The target is a DUF7336 domain-containing protein from Bacillota.

Target sequence: MVAVFLLQHYYEVENLEETKIIGIYSTKEKAEVIIRKYQELPGFKLYPGGFYIDEYNLDEDNWTEGFINVG

Starting antibody Fv, numbered sequentially along each chain: VH: QVQLQQSGPRLVRPSQTLSLTCAISGDSISRLGYYWSWIRQSPSRGLEWLGRTNKRSPLDNYYAVSVKSRITVNPDTSRNQFTLQLNSVTPEDTALYYCAREDFEPEKGYGFGYWGQGTLVTVSS VL: QSALTQPASVSGSPGQSITISCTGTSSDVGRFYSVSWYQQHPDKAPKVLLYDVKPASSGVSSRFSGSKSGNTASLTISGLQAEDQADYHCSSYTSDFYFVFGGGTKLTVL

Computed backbone of the complex, before any changes:
């Protein structure tokens, strides 16, 4: 199993949610280096707690069950 | 309004695990953009941040270097609470323990906007 | 050993102004929006006063104000009142995803 690490940034203003994919990295440590850099950038520095790292295995489905629209 | 209510034993023997719970009302443990922390206070060390968690990902958990080998902070979405586990305690872990929410305010910054009532935990034989 | 340095105690008379300093490094206090200030009365949880240099909410008295220059943050309390007698703490979020606290400052109103 090869794991990858998705780095996103989230913030919410006036009930609007914004999520950005910053990148996908081969190690958690590489993602943390990017967080330290982005913390100093405009916008991101106003929401320093909005960074999230998620682990995924390559070639593994993450929606293993369907969904339905309920009208 | 957000309220944090702490619970857990107040006397723990050396080498055992200290376990505390923080129940959240007026907010959700699952809400993005916020972190949930444990902080302790002792006369010798003052306030000391221990660690944080959120529901999104356990990879976003960070812990103070002084305790990182012994600490776990976990969310519990079914009960809208989060927990502290501190293993292998010694009398030096005797302190007043607080849970808190990290608030993020645009163009102001962030800090601990909501605190639990505090739980005095004594570690002794 | 706090990573942030605060004076252990300060005092003032009713009506006066006092200032409490909090000194760290470019990796904590010197970062944008990194500092917060807390008031703690005996037997009570800390209460946030400032996020960085601004009041945390409209419920915080305008007598509390903040400033920051380089690696030093300051909390100023004007028009001292007896109720201001408490412990005051600064905190900072660091670039390594930690929080650090100052050692705390005991304010005595004479």
């Amino acid at each position: 199993m090869v794991a990858v690490f998705l780095l996103q940034h989230y913030y919410e203003v006036e009930n609007l949610e914004e999520t950005k994919i910053i990148g996908i990295y081969s190690t958690k440590e590489k993602a943390e280096v990017i967080i330290r850099k982005y913390q100093e950038l405009p916008g991101f520095k106003l929401y320093p707690g909005g960074f999230y790292i998620d682990e995924y295995n390559l070639d593994e489905d993450n929606w293993t069950e369907g969904f339905i629209n309920v009208g | 309004q957000v309220q944090l209510q702490q619970s857990g034993p107040r006397l723990v023997r050396p080498s055992q695990t200290l376990s505390l719970t923080c129940a959240i009302s007026g907010d959700s443990i699952s809400r993005l953009g916020y972190y949930w922390s444990w902080i302790r206070q002792s006369p010798s060390r003052g306030l000391e941040w221990l660690g944080r968690t959120n529901k999104r990902s356990p990879l976003d958990n960070y812990y103070a270097v002084s305790v990182k080998s012994r600490i776990t902070v976990n969310p519990d979405t079914s009960r809208n609470q989060f927990t502290l586990q501190l293993n292998s305690v010694t009398p030096e872990d005797t302190a007043l323990y607080y849970c808190a929410r990290e608030d993020f305010e645009p163009e102001k910054g962030y800090g601990f906007g909501y605190w639990g009532q505090g739980t005095l935990v004594t570690v002794s034989s | 050993q706090s990573a942030l340095t605060q004076p252990a105690s300060v005092s003032g008379s009713p009506g006066q102004s006092i200032t409490i300093s909090c000194t760290g490094t470019s990796s904590d206090v010197g970062r944008f929006y990194s500092v917060s200030w807390y008031q703690q009365h005996p037997d009570k949880a800390p209460k946030v006063l400032l996020y960085d240099v601004k009041p945390a909410s409209s419920g915080v008295s305008s007598r509390f104000s903040g400033s920051k220059s380089g690696n030093t943050a300051s909390l100023t309390i004007s028009g001292l009142q007896a109720e201001d007698q408490a412990d005051y703490h600064c905190s900072s979020y660091t670039s390594d995803f930690y929080f650090v606290f100052g050692g705390g400052t005991k304010l005595t109103v004479l």

All structures and effects on binding here are computed predictions, not measurements.

Trial 1, heavy R56L + heavy N61Q + light F32Y, lowers predicted affinity. The heavy changes are in CDR-H2 and the light one in CDR-L1. Neither version can be placed reliably on the target, so contacts offer no explanation. The starting design remains the parent sequence, meaning the best so far.

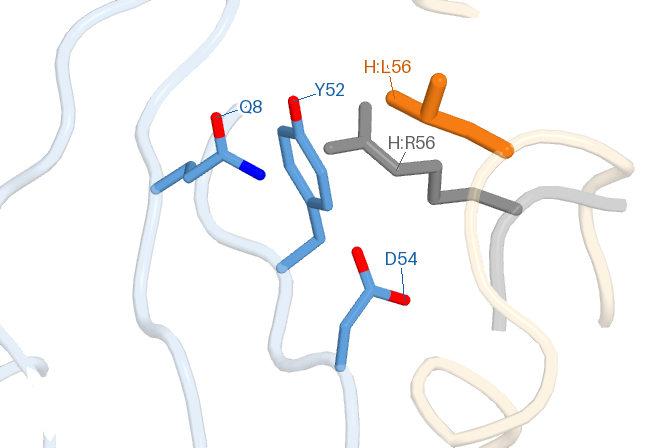
Heavy R56L near target Q8, Y52 and D54, with the old side chain gray, the new one orange and target residues blue. Here and below, any dashes link polar atoms that lie close in one sampled model; the description keeps to bonds found in a majority of the models.

Trial 2, heavy Y35M + heavy D60N, gives a better predicted binder than the parent sequence. A defined binding mode appears: heavy N60 in CDR-H2 rests against target Y52 and I53 and hydrogen bonds to the I53 backbone, while heavy M35 in CDR-H1 grazes target F51. An amide can both donate and accept hydrogen bonds, which may suit this target strand better than aspartate, but neither change is tested alone. Both are carried forward.

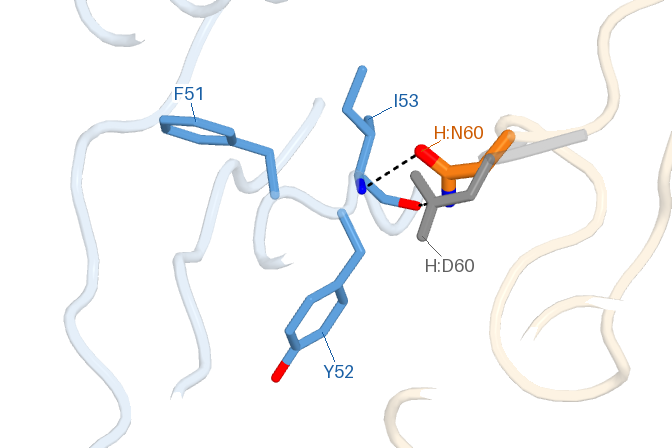
Heavy D60N with target F51, Y52 and I53.

Trial 3, light F97V, is a predicted setback for binding. In CDR-L3, the phenylalanine lies across E32, I35 and R36 of a target helix, and with valine the placement of the antibody becomes uncertain. A short, branched side chain probably cannot cover the same surface. Light F97 stays.

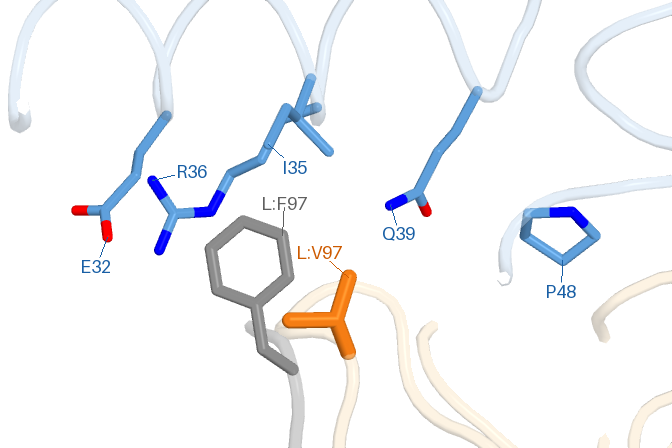
Light F97V with target E32, I35, R36, Q39 and P48.

For trial 4, heavy L32P + heavy N60I + heavy F104Y, the computed effect is strongly unfavorable. In the parent sequence, heavy L32 touches target Y10, heavy N60 bonds to the target backbone, and heavy F104 in CDR-H3 covers target Y47, G49 and G50. The variant has no dependable binding mode and is dropped. Isoleucine cannot make a side-chain hydrogen bond and proline may distort CDR-H1, though any of the three could be responsible.

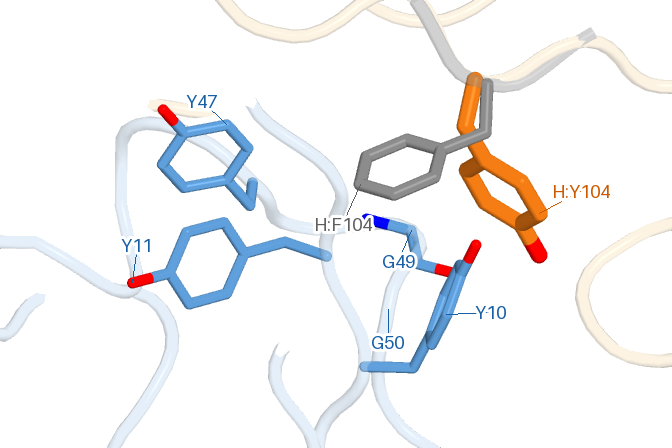
Heavy F104Y, overlaid on the parent sequence's pose, with target Y10, Y11, Y47, G49 and G50.

After trial 5, heavy R56I + heavy F104S + heavy P106V, modelled binding remains comparable. Heavy I56 still touches target Y52 but gives up arginine's hydrogen bond to it and the salt bridge to target D54. Heavy S104 trades aromatic packing for a hydrogen bond to the target G49 backbone, and heavy V106 meets target Y47 as proline does. These positions may be tolerant, or gains and losses may cancel. The parent sequence is unchanged.

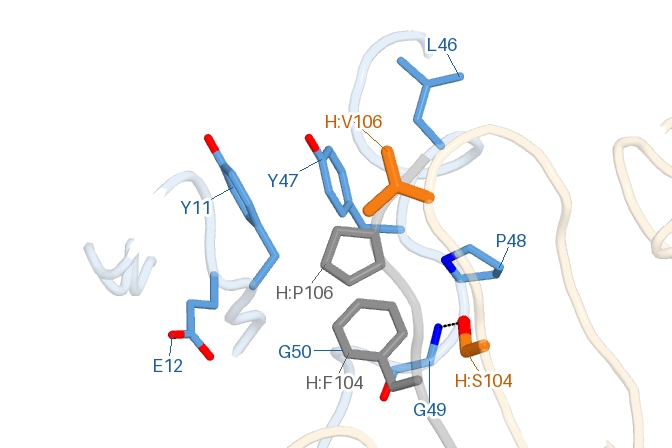
Heavy F104S + heavy P106V with target Y11, E12 and L46 through G50.

Trial 6, heavy L32R + heavy M35L + light F32E, raises predicted affinity substantially. Heavy R32 keeps the contact with target Y10 and adds hydrogen bonds to target T19 and Y52, while heavy L35 only brushes target G49. Light E32 lies against target K45 as phenylalanine does, but also pairs with its positive charge. Nearby, light Y33 gains contact with that lysine, and heavy Y110 loses contact with target G49. The new polar interactions plausibly help, though the credit cannot be divided. All three changes are kept.

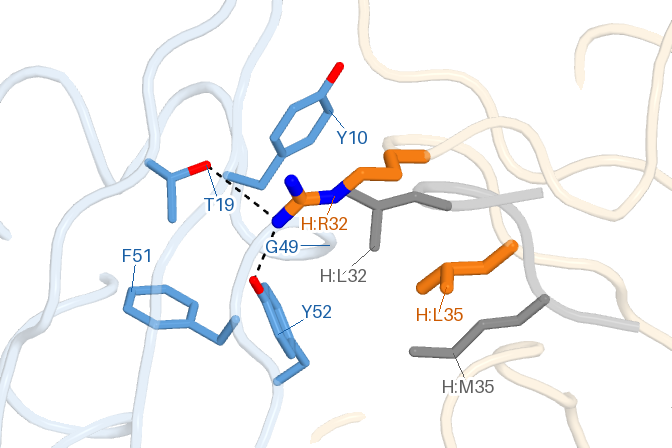
Heavy L32R + heavy M35L with target Y10, T19, G49, F51 and Y52.

Trial 7, light D96L, is expected to bind less well than the parent sequence. This CDR-L3 aspartate forms a salt bridge with target R36, which leucine hardly reaches, and heavy N60 also loses its packing against target I53. The missing charge pair is the likely cost, and light D96 stays.

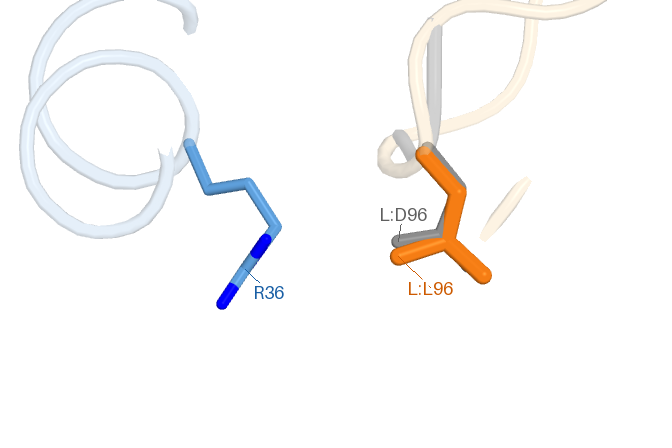
Light D96L with target R36.

Trial 8, heavy L59E + light S95L + light D96Q, is a major predicted setback. Heavy L59 in CDR-H2 sits against target F5, D54 and E55, so glutamate would bring a negative charge beside two acids. Light Q96 lacks the charge to pair with target R36. Light S95 bonds to target Q39 through its backbone, making that change harder to interpret. These are inferences from the old contacts, since the variant cannot be positioned with confidence. None is kept.

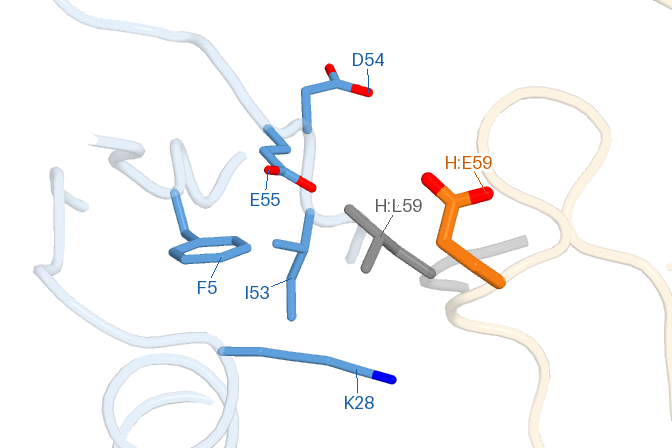
Heavy L59E, overlaid on the parent sequence's pose, with target F5, K28, I53, D54 and E55.

For trial 9, light F99W, the computed effect on binding is favorable. Neither ring makes consistent contact with the target, so the interface does not explain the gain. Tryptophan might support the shape of CDR-L3, but that is a guess. Light W99 joins the parent sequence.

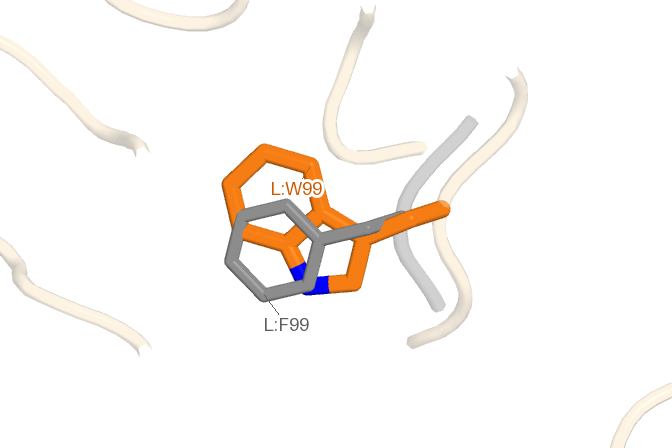
Light F99W, with no target residue close enough to draw.

After trial 10, heavy R32L, predicted binding stays about the same. The restored leucine still packs against target Y10 but cannot hydrogen bond to target Y52. That bond therefore looks dispensable here, suggesting that the gain in trial 6 owes more to one or both of the other changes. The parent sequence keeps heavy R32.

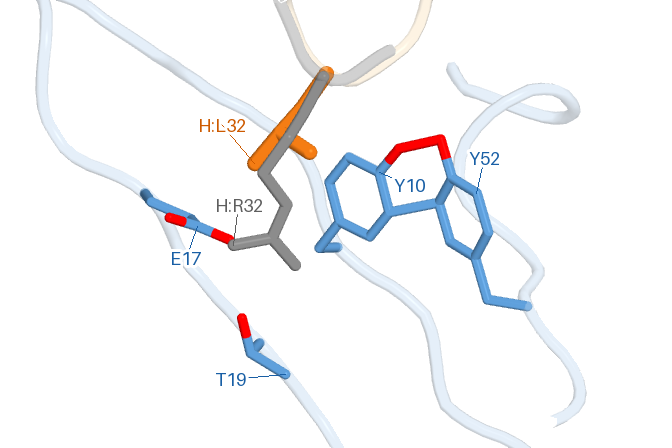
Heavy R32L with target Y10, E17, T19 and Y52.

Trial 11, heavy L35V + light R31P, sharply reduces predicted affinity. Heavy V35 makes fuller contact with target G49, but proline in CDR-L1 removes the salt bridge from light R31 to target E40 and supplies no lasting contact. Heavy L59 also loses packing against target K28 and I53, and heavy F104 replaces heavy P106 against target Y47. The lost charge pair and this wider rearrangement may both matter. Neither change is kept.

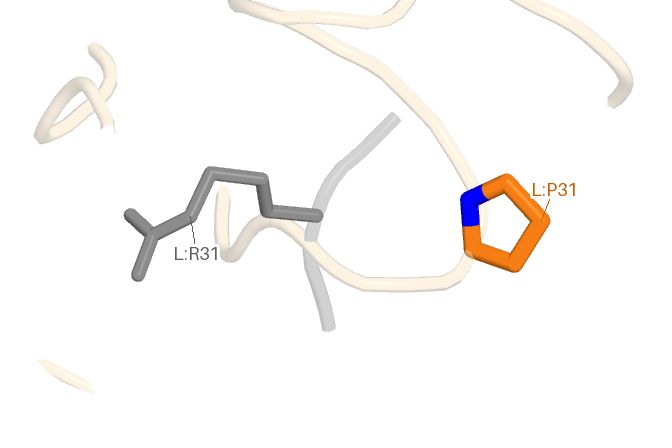
Light R31P, with the earlier binder overlaid on the new pose and no target residue close enough to draw.

Trial 12, heavy R32K + heavy L59R, gives a weaker predicted binder than the parent sequence. Heavy K32 keeps target Y10 but loses the bond to target Y52, which the heavy G33 backbone picks up. Heavy R59 only skims target K28 and E55, whereas leucine nestles among target F5, K28, I53, D54 and E55 and bonds to K28 through its backbone. Since heavy position 32 tolerates losing its bond in trial 10, heavy L59R is the likelier cause. Both changes are discarded.

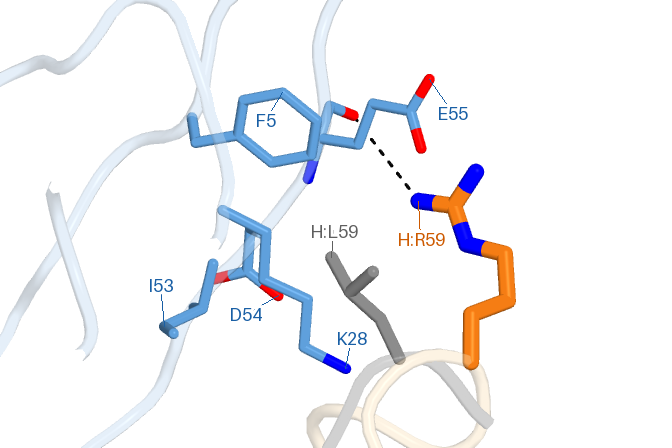
Heavy L59R with target F5, K28, I53, D54 and E55.

Trial 13, heavy R32L + heavy R56W + light Y93H, is a large setback for modelled binding. No reliable complex emerges. Heavy R32L is neutral alone, which points toward the other two changes. Tryptophan at heavy 56 cannot form the salt bridge to target D54 and may crowd target Y52, while histidine at light 93 offers a smaller, more polar ring where tyrosine meets target P48. The parent sequence stands.

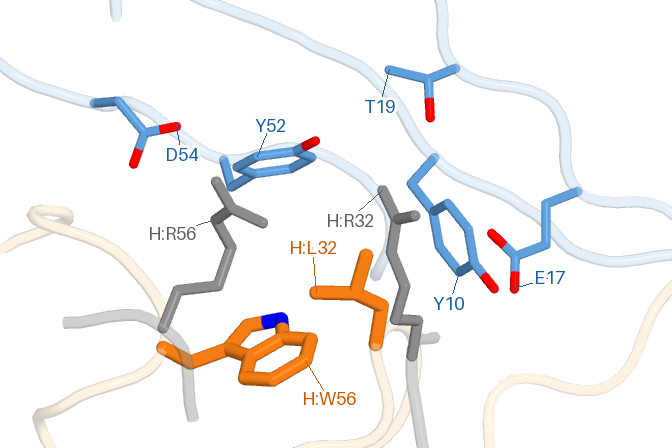
Heavy R32L + heavy R56W with target Y10, E17, T19, Y52 and D54.

For trial 14, heavy R56F + light F97A, the predicted effect is strongly unfavorable. The changes remove both the charge facing target D54 and the ring covering target E32, I35 and R36, and the binding mode becomes uncertain. Weakening two separate patches together may be more than the interface can absorb. Neither is carried forward.

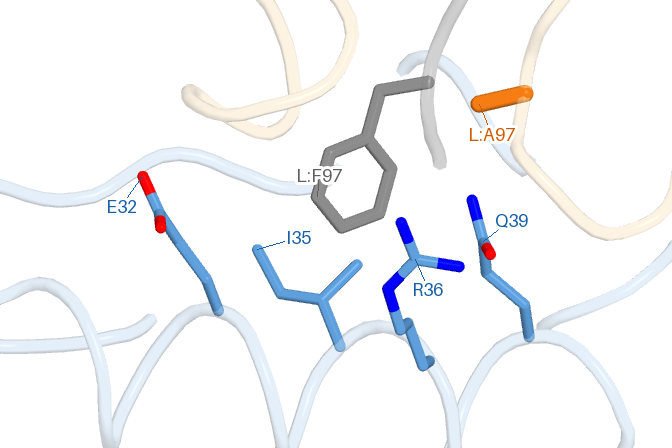
Light F97A with target E32, I35, R36 and Q39.

After trial 15, heavy G33L + light Y33E + light F97S, modelled binding deteriorates. Heavy L33 makes only glancing contact with target Y10 and E12, little more than glycine does. Light E33 loses tyrosine's packing against target K45 and L46. Light S97 gives up the ring's helix contacts and hydrogen bonds to target Q39, while light S95 loses its own bond to that residue. The new bond seems a poor trade for the aromatic packing, and the variant is dropped.

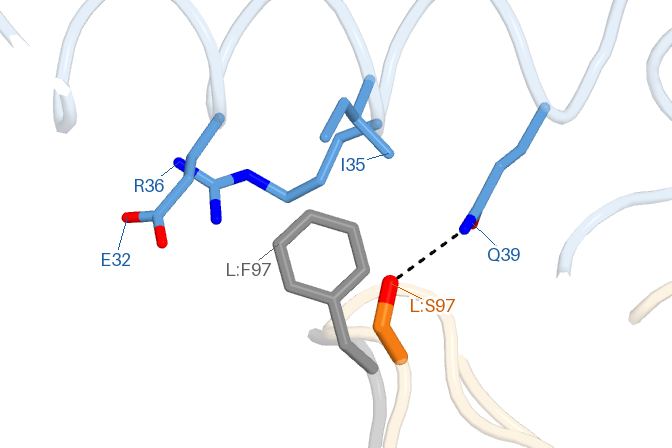
Light F97S with target E32, I35, R36 and Q39.

Trial 16, light F97A alone, decreases predicted affinity. Alanine keeps no consistent contact with the target helix, and heavy L59 loses its packing against target I53. As with valine, a small side chain seems unable to replace the ring. The drop is milder than in trial 14, which implies that heavy R56F adds harm there. Light F97 is retained.

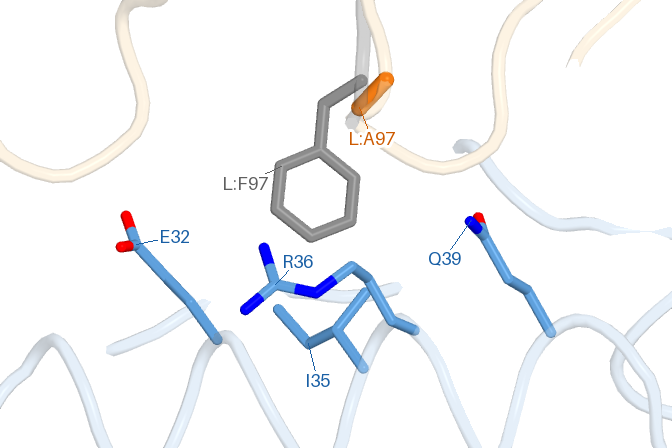
Light F97A beside target E32, I35, R36 and Q39.

Trial 17, light R31H, is predicted to bind worse than the parent sequence. Histidine still hydrogen bonds to target E40, but arginine's salt bridge is gone. Being shorter and mostly uncharged at neutral pH, histidine is probably a poorer partner for that glutamate. Light R31 stays.

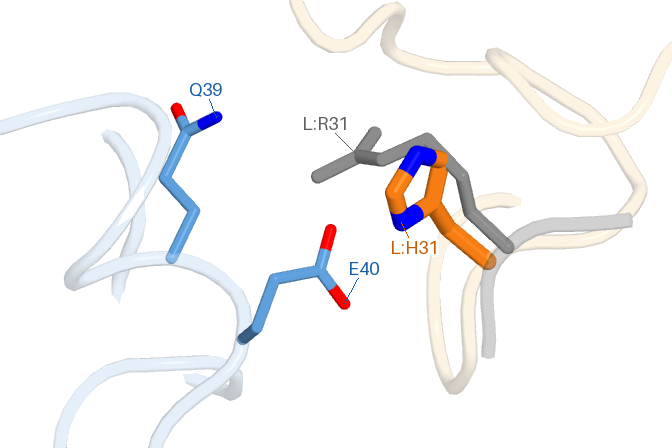
Light R31H with target Q39 and E40.

The best design overall is the one from trial 9, carrying heavy L32R + heavy Y35L + heavy D60N + light F32E + light F99W relative to the start. Its predicted binding is far better than the starting design's, although the modelled interface is only moderately certain.

Final sequence: VH: QVQLQQSGPRLVRPSQTLSLTCAISGDSISRRGYLWSWIRQSPSRGLEWLGRTNKRSPLNNYYAVSVKSRITVNPDTSRNQFTLQLNSVTPEDTALYYCAREDFEPEKGYGFGYWGQGTLVTVSS VL: QSALTQPASVSGSPGQSITISCTGTSSDVGREYSVSWYQQHPDKAPKVLLYDVKPASSGVSSRFSGSKSGNTASLTISGLQAEDQADYHCSSYTSDFYWVFGGGTKLTVL

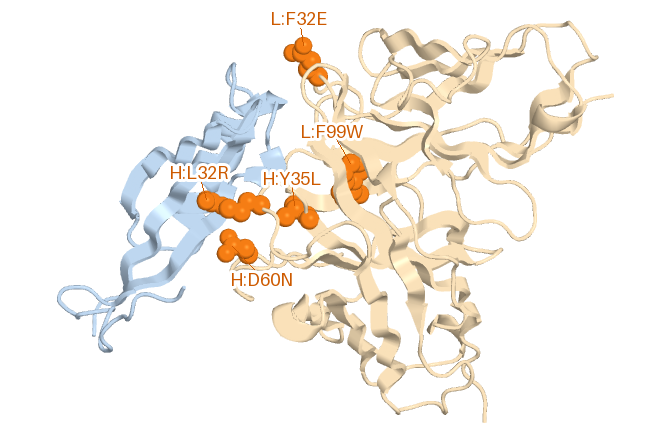
The whole final complex, with the target pale blue, the binder pale orange and side chains that differ from the start as orange spheres.

Along this target's helices, the predictions favor complementary charges: light R31 for target E40 and light D96 for target R36, each supported by a single change, and light E32 for target K45, supported only in combination. They also favor a ring at light 97 across target E32, I35 and R36, and tryptophan over phenylalanine at light 99, away from direct contact. Light Y33 and Y93, with heavy F104, P106 and Y110, cover target K45 through G49, though their individual importance is not isolated.

On the target's strands, the predictions favor leucine at heavy 59 for packing and asparagine at heavy 60 for bonding to the backbone, both judged from combined changes. Heavy 32 can be arginine or leucine against target Y10. Heavy R56 pairs with target D54, yet isoleucine is tolerated in one combination, so aromatic bulk there looks riskier than losing the charge. The changes to avoid, on these predictions, are shrinking light 97, removing the charge at light 31 or 96 and, more tentatively, putting a charge at heavy 59 or an aromatic ring at heavy 56.